# Editing a minibinder against a Bifidobacterium hydrolase

The target was an SGNH/GDSL hydrolase family protein from Bifidobacterium eulemuris.

Target sequence: MPADAPEPDIIVFDGLTNDVHQGFIRENPGSLTALDEFDPACFDSDTYAGCFESTIAEFRRHWPSVPIIYLAVHRNGGQSYDDQLTARRLALGACSKWNVAVADVWADSDLDTRRTADRERYSFDALGCDGLPGTPETITYSQPDTQPSGTHPNFPAIDRFYTPVLGEKISFVIEGLR

Starting binder sequence: MEKQKITIVLIFEDLEEAGILAKNLFELFSGYDLKIRIIDLYDMDLDFPAKEYIADNEEELVEFVKKLR

Predicted starting complex, target first:
């Protein structure tokens, strides 16, 4: 291990959900490069696929031997479902290409904020009174006409749907470090 | 008893979500000497890690997340 940089044992990342929200992926999905192409100079960072491969490549450049877990988010009622399917196809394809494990909240949980009950119970638009994501019951700050978007999981959503899925994948990776 | 040391880096789009997950990971993996580092995906510079946040326990993590607002 290099003496000049602490290396983590595990990388967990999520991301590029804002690109779906802002419509970027609809206009700029891109394509994953060939399965044997790992040179970032070949990735088109003006596209979703290129940004995703570039992100993984940056982790591999800095921490070449550290296992990576991608946290795939729940079905989001606050964004275009078709755009989410496009992002998911590209993200999971990149994970398969780069040997990145997937903690798949989309596939492995029942959370779906397209359903009104889930959106209202499991998402937030403002922080709770303790400065952490809350439920409508714990939110002390509101704006007129503000509604839960479905995008940001609150404490119950993270506890019930995210933590078990991520914890399982971390457990598998930790066993491989022994 | 000496617990195995494990360092996990969370590189997340939303640091509040990372903070809550980290809190839950400290509980779930309490059999380990866990250290969690949190990096903002959209302000990431792995060669200059001054922007990362480090928590050695759940209580430090709650305080860290409160500073993000």
């Amino acid at each position: 291990m290099p003496a000049d940089a602490p290396e983590p044992d595990i990388i967990v990342f999520d991301g590029l959900t804002n690109d779906v929200h802002q419509g970027f992926i609809r206009e700029n999905p891109g394509s994953l490069t060939a399965l044997d192409e790992f040179d970032p100079a070949c990735f088109d960072s003006d596209t979703y696929a290129g940004c995703f491969e570039s992100t993984i490549a940056e982790f591999r450049r800095h921490w070449p031997s550290v296992p990576i877990i991608y946290l795939a988010v729940h079905r989001n009622g606050g964004q275009s479902y078709d755009d989410q399917l496009t992002a998911r196809r590209l993200a999971l394809g990149a994970c398969s290409k780069w040997n990145v494990a997937v903690a798949d909240v989309w596939a492995d949980s029942d959370l779906d904020t397209r359903r009104t009950a889930d959106r209202e119970r499991y998402s937030f638009d403002a922080l709770g009174c303790d400065g952490l994501p809350g439920t409508p019951e714990t939110i002390t700050y509101s704006q007129p006409d503000t509604q839960p978007s479905g995008t940001h999981p609150n404490f119950p959503a993270i506890d019930r749907f995210y933590t078990p899925v991520l914890g399982e994948k971390i457990s598998f990776v930790i066993e491989g470090l022994r | 008893m000496e617990k195995q040391k494990i360092t996990i880096v969370l590189i997340f789009e939303d640091l509040e979500e990372a903070g809550i997950l980290a809190k839950n990971l400290f509980e779930l993996f309490s059999g380990y000497d866990l250290k969690i580092r949190i990096i903002d995906l959209y302000d990431m510079d792995l060669d200059f890690p001054a922007k990362e946040y480090i928590a050695d326990n759940e209580e430090e993590l709650v305080e860290f997340v409160k500073k993000l607002r």

All structures and binding effects described here were predicted by computation, and none was measured in an experiment.

## The paired strand and its surroundings

The first candidate combined Ile11→Tyr, Ile20→Glu, Ile39→Leu and Val65→Glu, and was expected to make little difference. Binder position 11 lay in the first strand, which paired with a target strand. Tyrosine kept the backbone hydrogen bonds to target Val12 and Asp14, and added packing against target Phe13. In the binder's helices, however, Glu20 came near the like charge of target Asp159, and Glu65 lost the valine's contact with target Leu132. Gains and losses may have cancelled, and the starting sequence remained the working design.

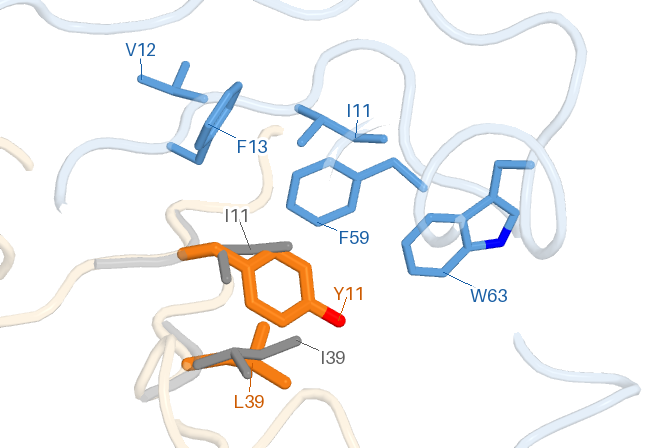
Ile11→Tyr and Ile39→Leu near target Phe13, Phe59 and Trp63, with old side chains in gray, new ones in orange and target residues in blue. These views use one predicted model apiece and draw its polar contacts as dashes; some don't hold up in repeat predictions, and the text doesn't count them.

Next came Glu16→Asp, Ala55→Ser, Asp56→Glu and Glu58→Ile, which together were expected to help. Binder position 16, in the first helix, only grazed the target before and after, and the other three made no lasting contact. Elsewhere, binder Arg37 gained packing against target Pro6, and binder Arg69 against target Phe124, while a few other contacts disappeared. The contacts offered no clear explanation and singled out no edit. All four were carried into the working design.

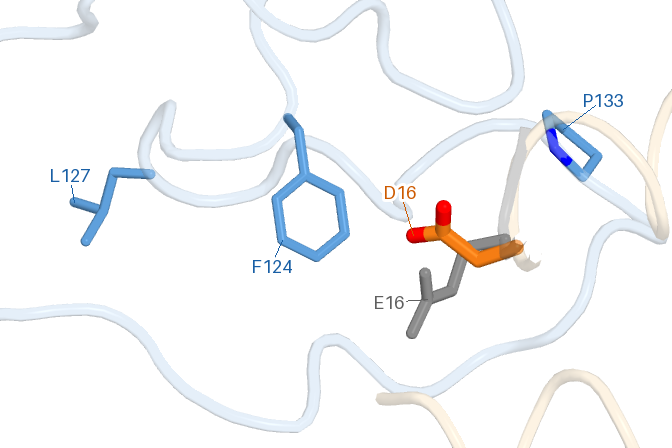
Glu16→Asp beside target Phe124, Leu127 and Pro133.

Val9→Lys, Leu41→Gly, Leu46→Ile and Pro49→Ala were expected to hurt badly as a set. Binder Lys9 preserved the strand pairing but put a charge beside target Pro8 and Trp63. In a binder loop, Leu46 had rested against target Glu58, Phe59, His62 and Trp63, whereas isoleucine reached only Glu58. Binder Met44 and Asp47 also lost their hold on that patch. Loosening of this loop was a plausible cause, though the blame could not be divided.

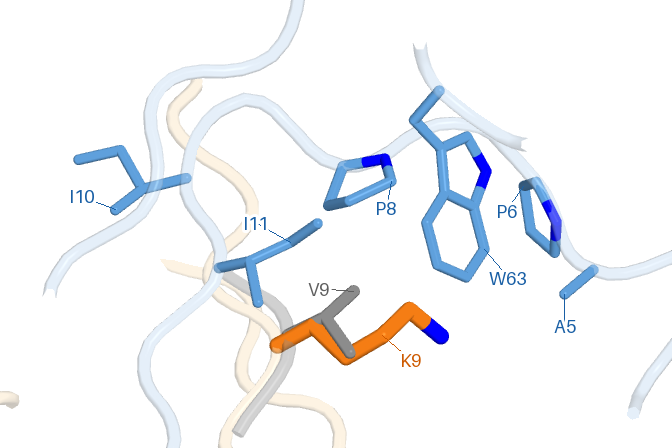
Val9→Lys among target Pro8, Ile10, Ile11 and Trp63.

## The loops and the second helix

On its own, Asp14→Ser was expected to leave binding about the same. The aspartate, in the loop after the binder's first strand, had formed a hydrogen bond with target His152, which serine merely brushed. That bond apparently contributed little, as often happens when water competes for polar groups. The working design kept its aspartate.

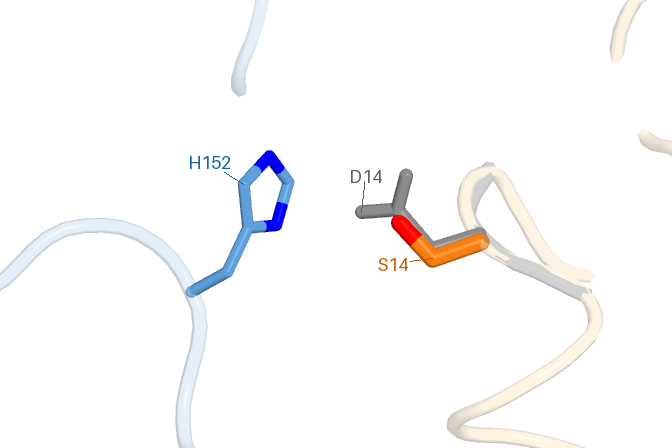
Asp14→Ser next to target His152.

The single edit Leu46→Val was expected to hurt. Valine lost all of the leucine's packing against target Glu58, Phe59, His62 and Trp63, along with its backbone hydrogen bond to His62. Binder Asp47 also let go of that histidine. Both valine and the earlier isoleucine branch right beside the backbone, so this largely aromatic patch probably suited the reach and shape of leucine in particular.

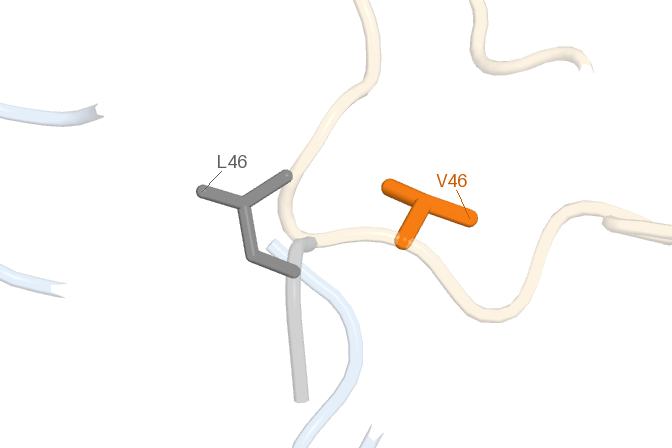
Leu46→Val, with the old binder laid onto the new pose and no target residue near enough to draw.

Further along that loop, Phe48→Leu was expected neither to help nor to hurt. The phenylalanine had no persistent partner, and leucine only skimmed target Ala5. With little interface at stake, the ring seemed dispensable, but the edit was not retained.

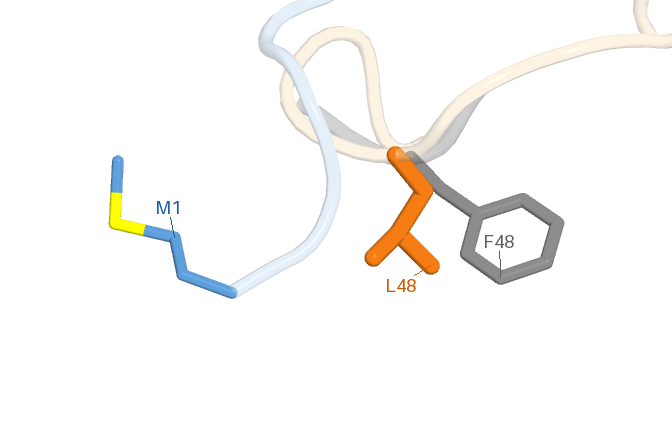
Phe48→Leu with target Met1.

Lys66→Glu, in the binder's second helix, was expected to help, and it joined the working design. Neither side chain held a steady contact with the target. Nearby, though, binder Leu68 began packing against target Phe155, and binder Val9 regained contact with target Trp63, while contacts with target Asn18 and Phe124 were lost. The charge reversal may have worked indirectly, by changing how the helix sat.

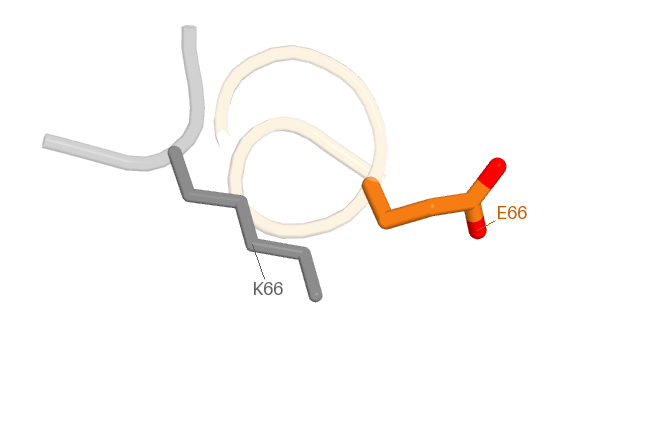
Lys66→Glu, with the old binder superimposed on the new pose and no target residue within drawing range.

At the end of the binder's first strand, Glu13→Arg was expected to hurt severely. Glutamate had fitted against a target loop, packing on Gly15 and making hydrogen bonds to Thr17 and the backbone of Asn18, while its own backbone bonded to target Asp14. Arginine exchanged all of this for packing and a salt bridge with target Asp19. A carboxylate can accept hydrogen bonds that arginine cannot, and the new charge pair was apparently poor compensation.

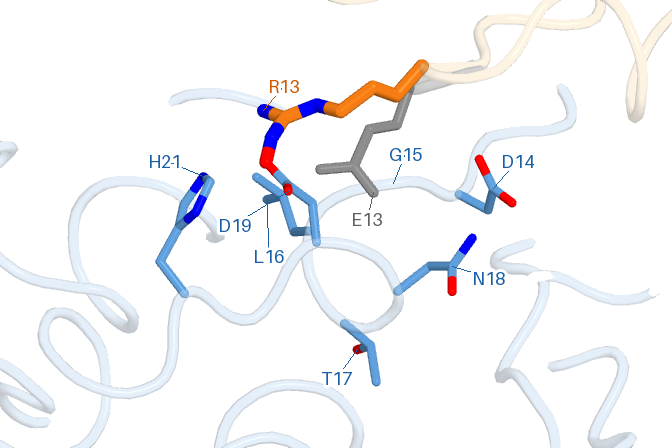
Glu13→Arg beside the target loop from Asp14 to Asp19.

Another candidate joined Glu13→Arg with Asp14→Glu, Leu41→Phe and Asp47→Thr, and was expected to hurt. Binder Arg13 again paired with target Asp19, but this time kept the backbone bond to target Asp14 and the packing on target Gly15. That might explain why the penalty was smaller than for arginine alone. Meanwhile, binder Thr47 lacked the aspartate's hydrogen bond to target His62, and binder Leu46 lost packing against target Phe59 and His62.

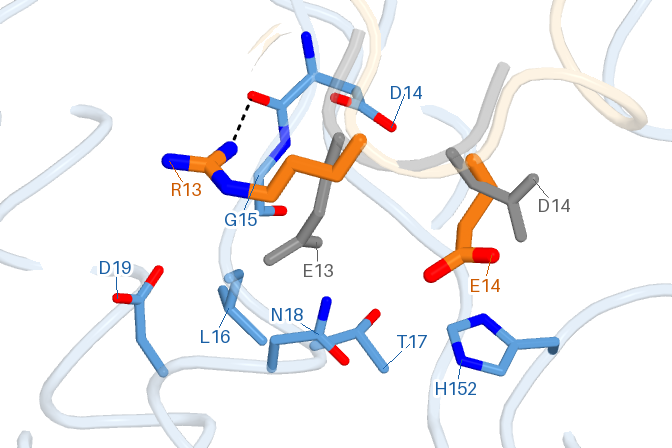
Glu13→Arg and Asp14→Glu near target Gly15, Thr17, Asp19 and His152.

## The hydrophobic center and its flanks

A large predicted loss followed Phe12→Tyr, Leu25→Met, Leu41→Gln and Leu68→Glu. In the binder's first strand, Phe12 had nestled against target Val12, Phe13, Asp14 and Leu71. Tyrosine kept only the aspartate contact, perhaps because its hydroxyl suited the mostly nonpolar site poorly. Binder Glu68 also gave up the leucine's packing on target Phe155. Binder Met25 spread further along the target helix and Gln41 reached target Gly15, but these additions did not rescue the candidate.

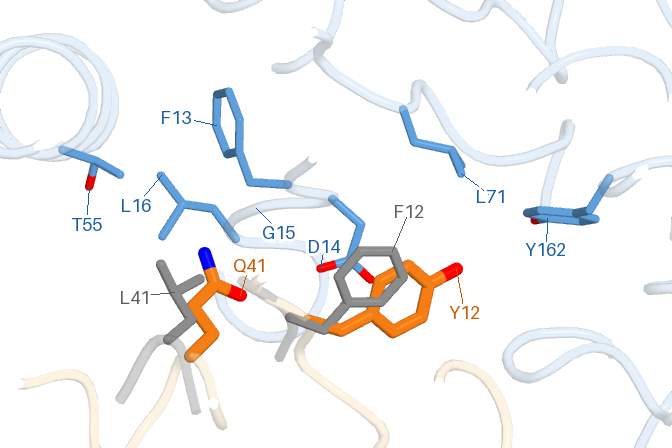
Phe12→Tyr and Leu41→Gln among target Phe13, Asp14, Gly15 and Leu71.

Together, Lys23→Tyr, Met44→Lys, Ser55→Ala and Val62→Asp were expected to hurt. Of these binder positions, only loop residue 44 had a steady place in the interface. Methionine had packed against target Glu58 and Phe59, whereas lysine just grazed target Thr55 and formed no salt bridge with the glutamate. Lost nonpolar packing was a reasonable suspect, although the other edits could have acted through the binder's fold.

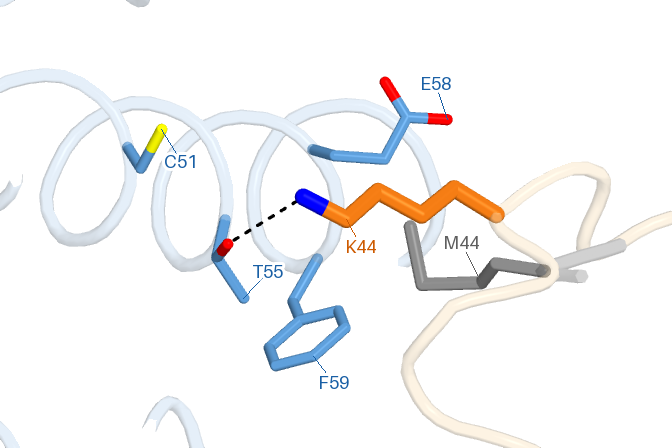
Met44→Lys near target Thr55, Glu58 and Phe59.

Tested alone, Asp14→Glu was expected to hurt. Both side chains made only glancing contact with target His152, but after the edit binder Glu13 lost its hydrogen bond to target Thr17, and binder Val65 and Leu68 came away from target Phe155. Since serine had been tolerated here, the trouble was probably the longer side chain disturbing its surroundings.

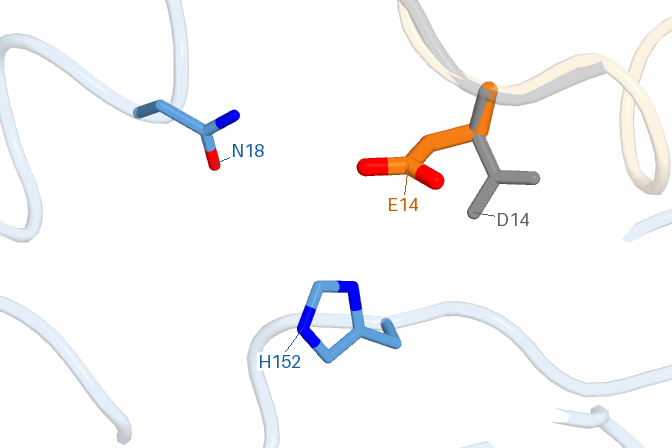
Asp14→Glu with target Asn18 and His152.

The combination of Val9→Leu, Phe12→Tyr, Leu21→Ile and Arg69→Pro was expected to hurt greatly. Binder Leu9 kept the strand pairing and added contact with target Ile11, but Tyr12 again lost target Val12 and Phe13. In the binder's first helix, Leu21 had packed against target Ile158, Tyr162 and Leu166, a surface that isoleucine hardly reached. Binder Pro69 also left target Phe155. Several packing sites thinned at once, so no single edit could be held responsible.

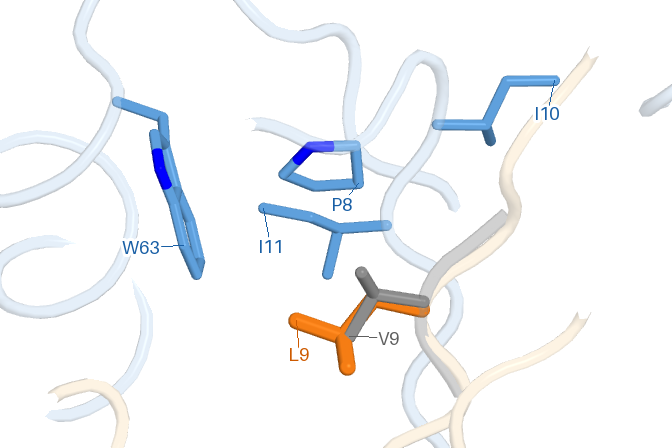
Val9→Leu among target Pro8, Ile10, Ile11 and Trp63.

## Along the target surface from Phe155 to Ile174

Arg69→Glu, at the binder's C terminus, was expected to hurt. Arginine had lain against target Phe155, and glutamate, like proline before it, found no stable contact. Arginine's long chain and flat, positively charged tip both suit an aromatic ring, which may be why a shorter acidic residue could not stand in.

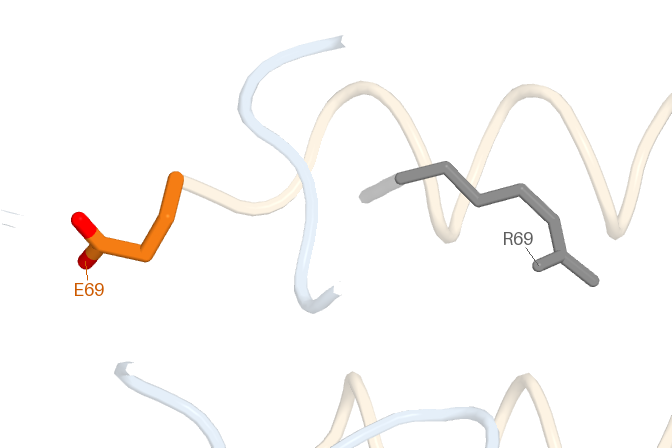
Arg69→Glu, with the old binder overlaid on the new pose and no target residue close enough to show.

In the binder's first helix, Leu25→Phe was expected to hurt. The ring kept the leucine's contact with target Ile170 and added one with target Leu166, so the contacts did not explain the result. One possibility was that a rigid, bulky ring fitted awkwardly between the helices.

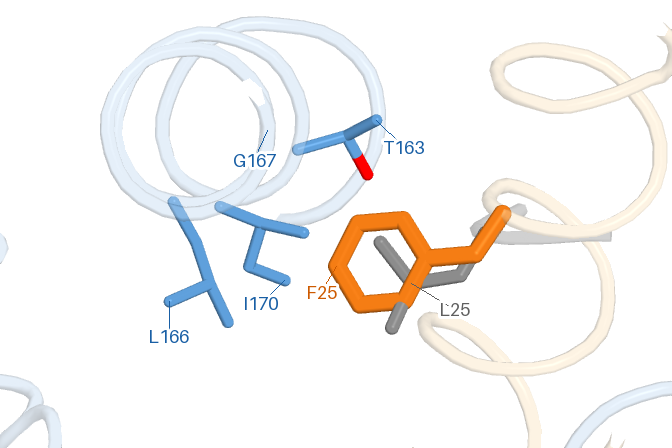
Leu25→Phe facing target Thr163, Leu166, Gly167 and Ile170.

Ile6→Val, Phe12→Leu, Asn24→Leu and Phe29→Leu made a candidate that was expected to hurt binding badly. Binder Val6 still touched target Ile174, but Leu12 no longer reached target Val12 or Leu71. Binder Phe29 had covered target Gly167, Ile170, Ser171 and Ile174, and leucine retained only Ile170. Binder Leu24 gained packing at the cost of the asparagine's hydrogen bonds to target Asp159 and Thr163. The missing rings and the missing polar bonds could each have contributed.

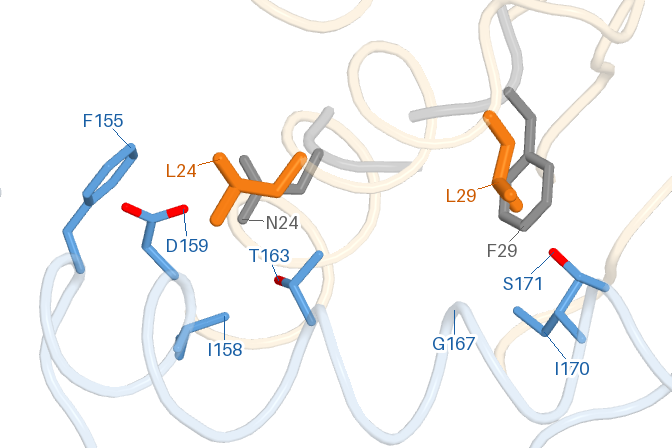
Asn24→Leu and Phe29→Leu along target Asp159, Thr163, Gly167 and Ile170.

With Val65→Ser in the binder's second helix, the expected effect was to hurt binding. Valine had packed against target Phe155, and serine made no lasting contact. Binder Leu68 also left that ring, while binder Leu46 and Asp47 lost contacts with target Phe59 and His62, respectively. A small polar residue probably removed nonpolar support that helped seat the binder as a whole.

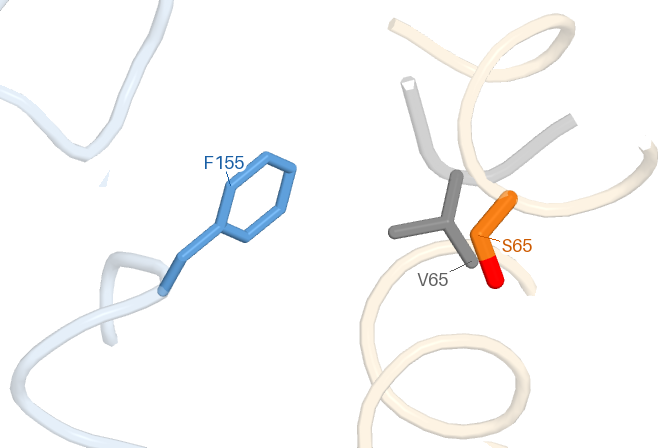
Val65→Ser beside target Phe155.

## The whole interface

The best design overall was the working design left by Lys66→Glu, which also carried Glu16→Asp, Ala55→Ser, Asp56→Glu and Glu58→Ile. Its predicted binding was far better than that of the starting design, and its interface was modelled with confidence. None of the five edited residues made a steady target contact, so their benefit was presumably indirect.

Final binder sequence: MEKQKITIVLIFEDLDEAGILAKNLFELFSGYDLKIRIIDLYDMDLDFPAKEYISENIEELVEFVEKLR

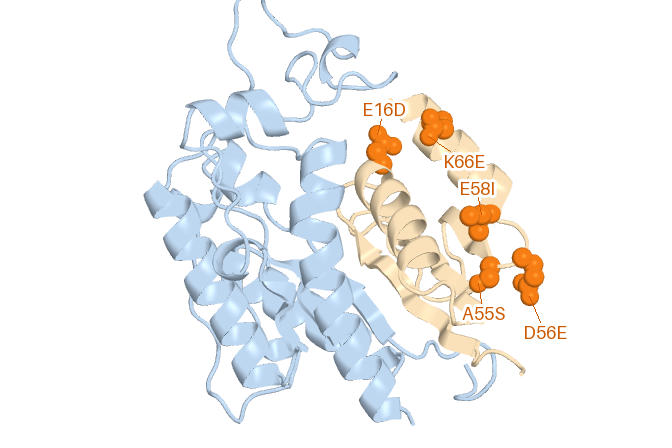
The final complex, with the target in pale blue, the binder in pale orange and side chains that differ from the start as orange spheres.

The predictions favored a binder whose first strand paired, through the backbone of positions 7, 9 and 11, with target Asp9 through Asp14. They favored binder Phe12 against target Val12, Phe13 and Leu71, although that ring was only ever replaced alongside other edits. Single edits gave firmer support to glutamate at binder position 13, bonding to target Thr17 and Asn18, and to a short side chain at position 14.

On the flanks, the models favored binder Leu46 on target Phe59, His62 and Trp63, with Met44 and Asp47 beside it, and binder Val65, Leu68 and Arg69 around target Phe155. The case for Val65 was mixed, since glutamate there had been tolerated within an early combination. Along the target helix, leucine was preferred to phenylalanine at binder position 25, and combined edits suggested keeping nonpolar Leu21, hydrogen-bonding Asn24 and aromatic Phe29.

The predictions argued against arginine at binder position 13, glutamate at 14 or 69, serine at 65 and side chains branched next to the backbone at 46. They gave no reliable reward for extra contacts, and favored keeping the anchoring residues intact while adjusting positions around them.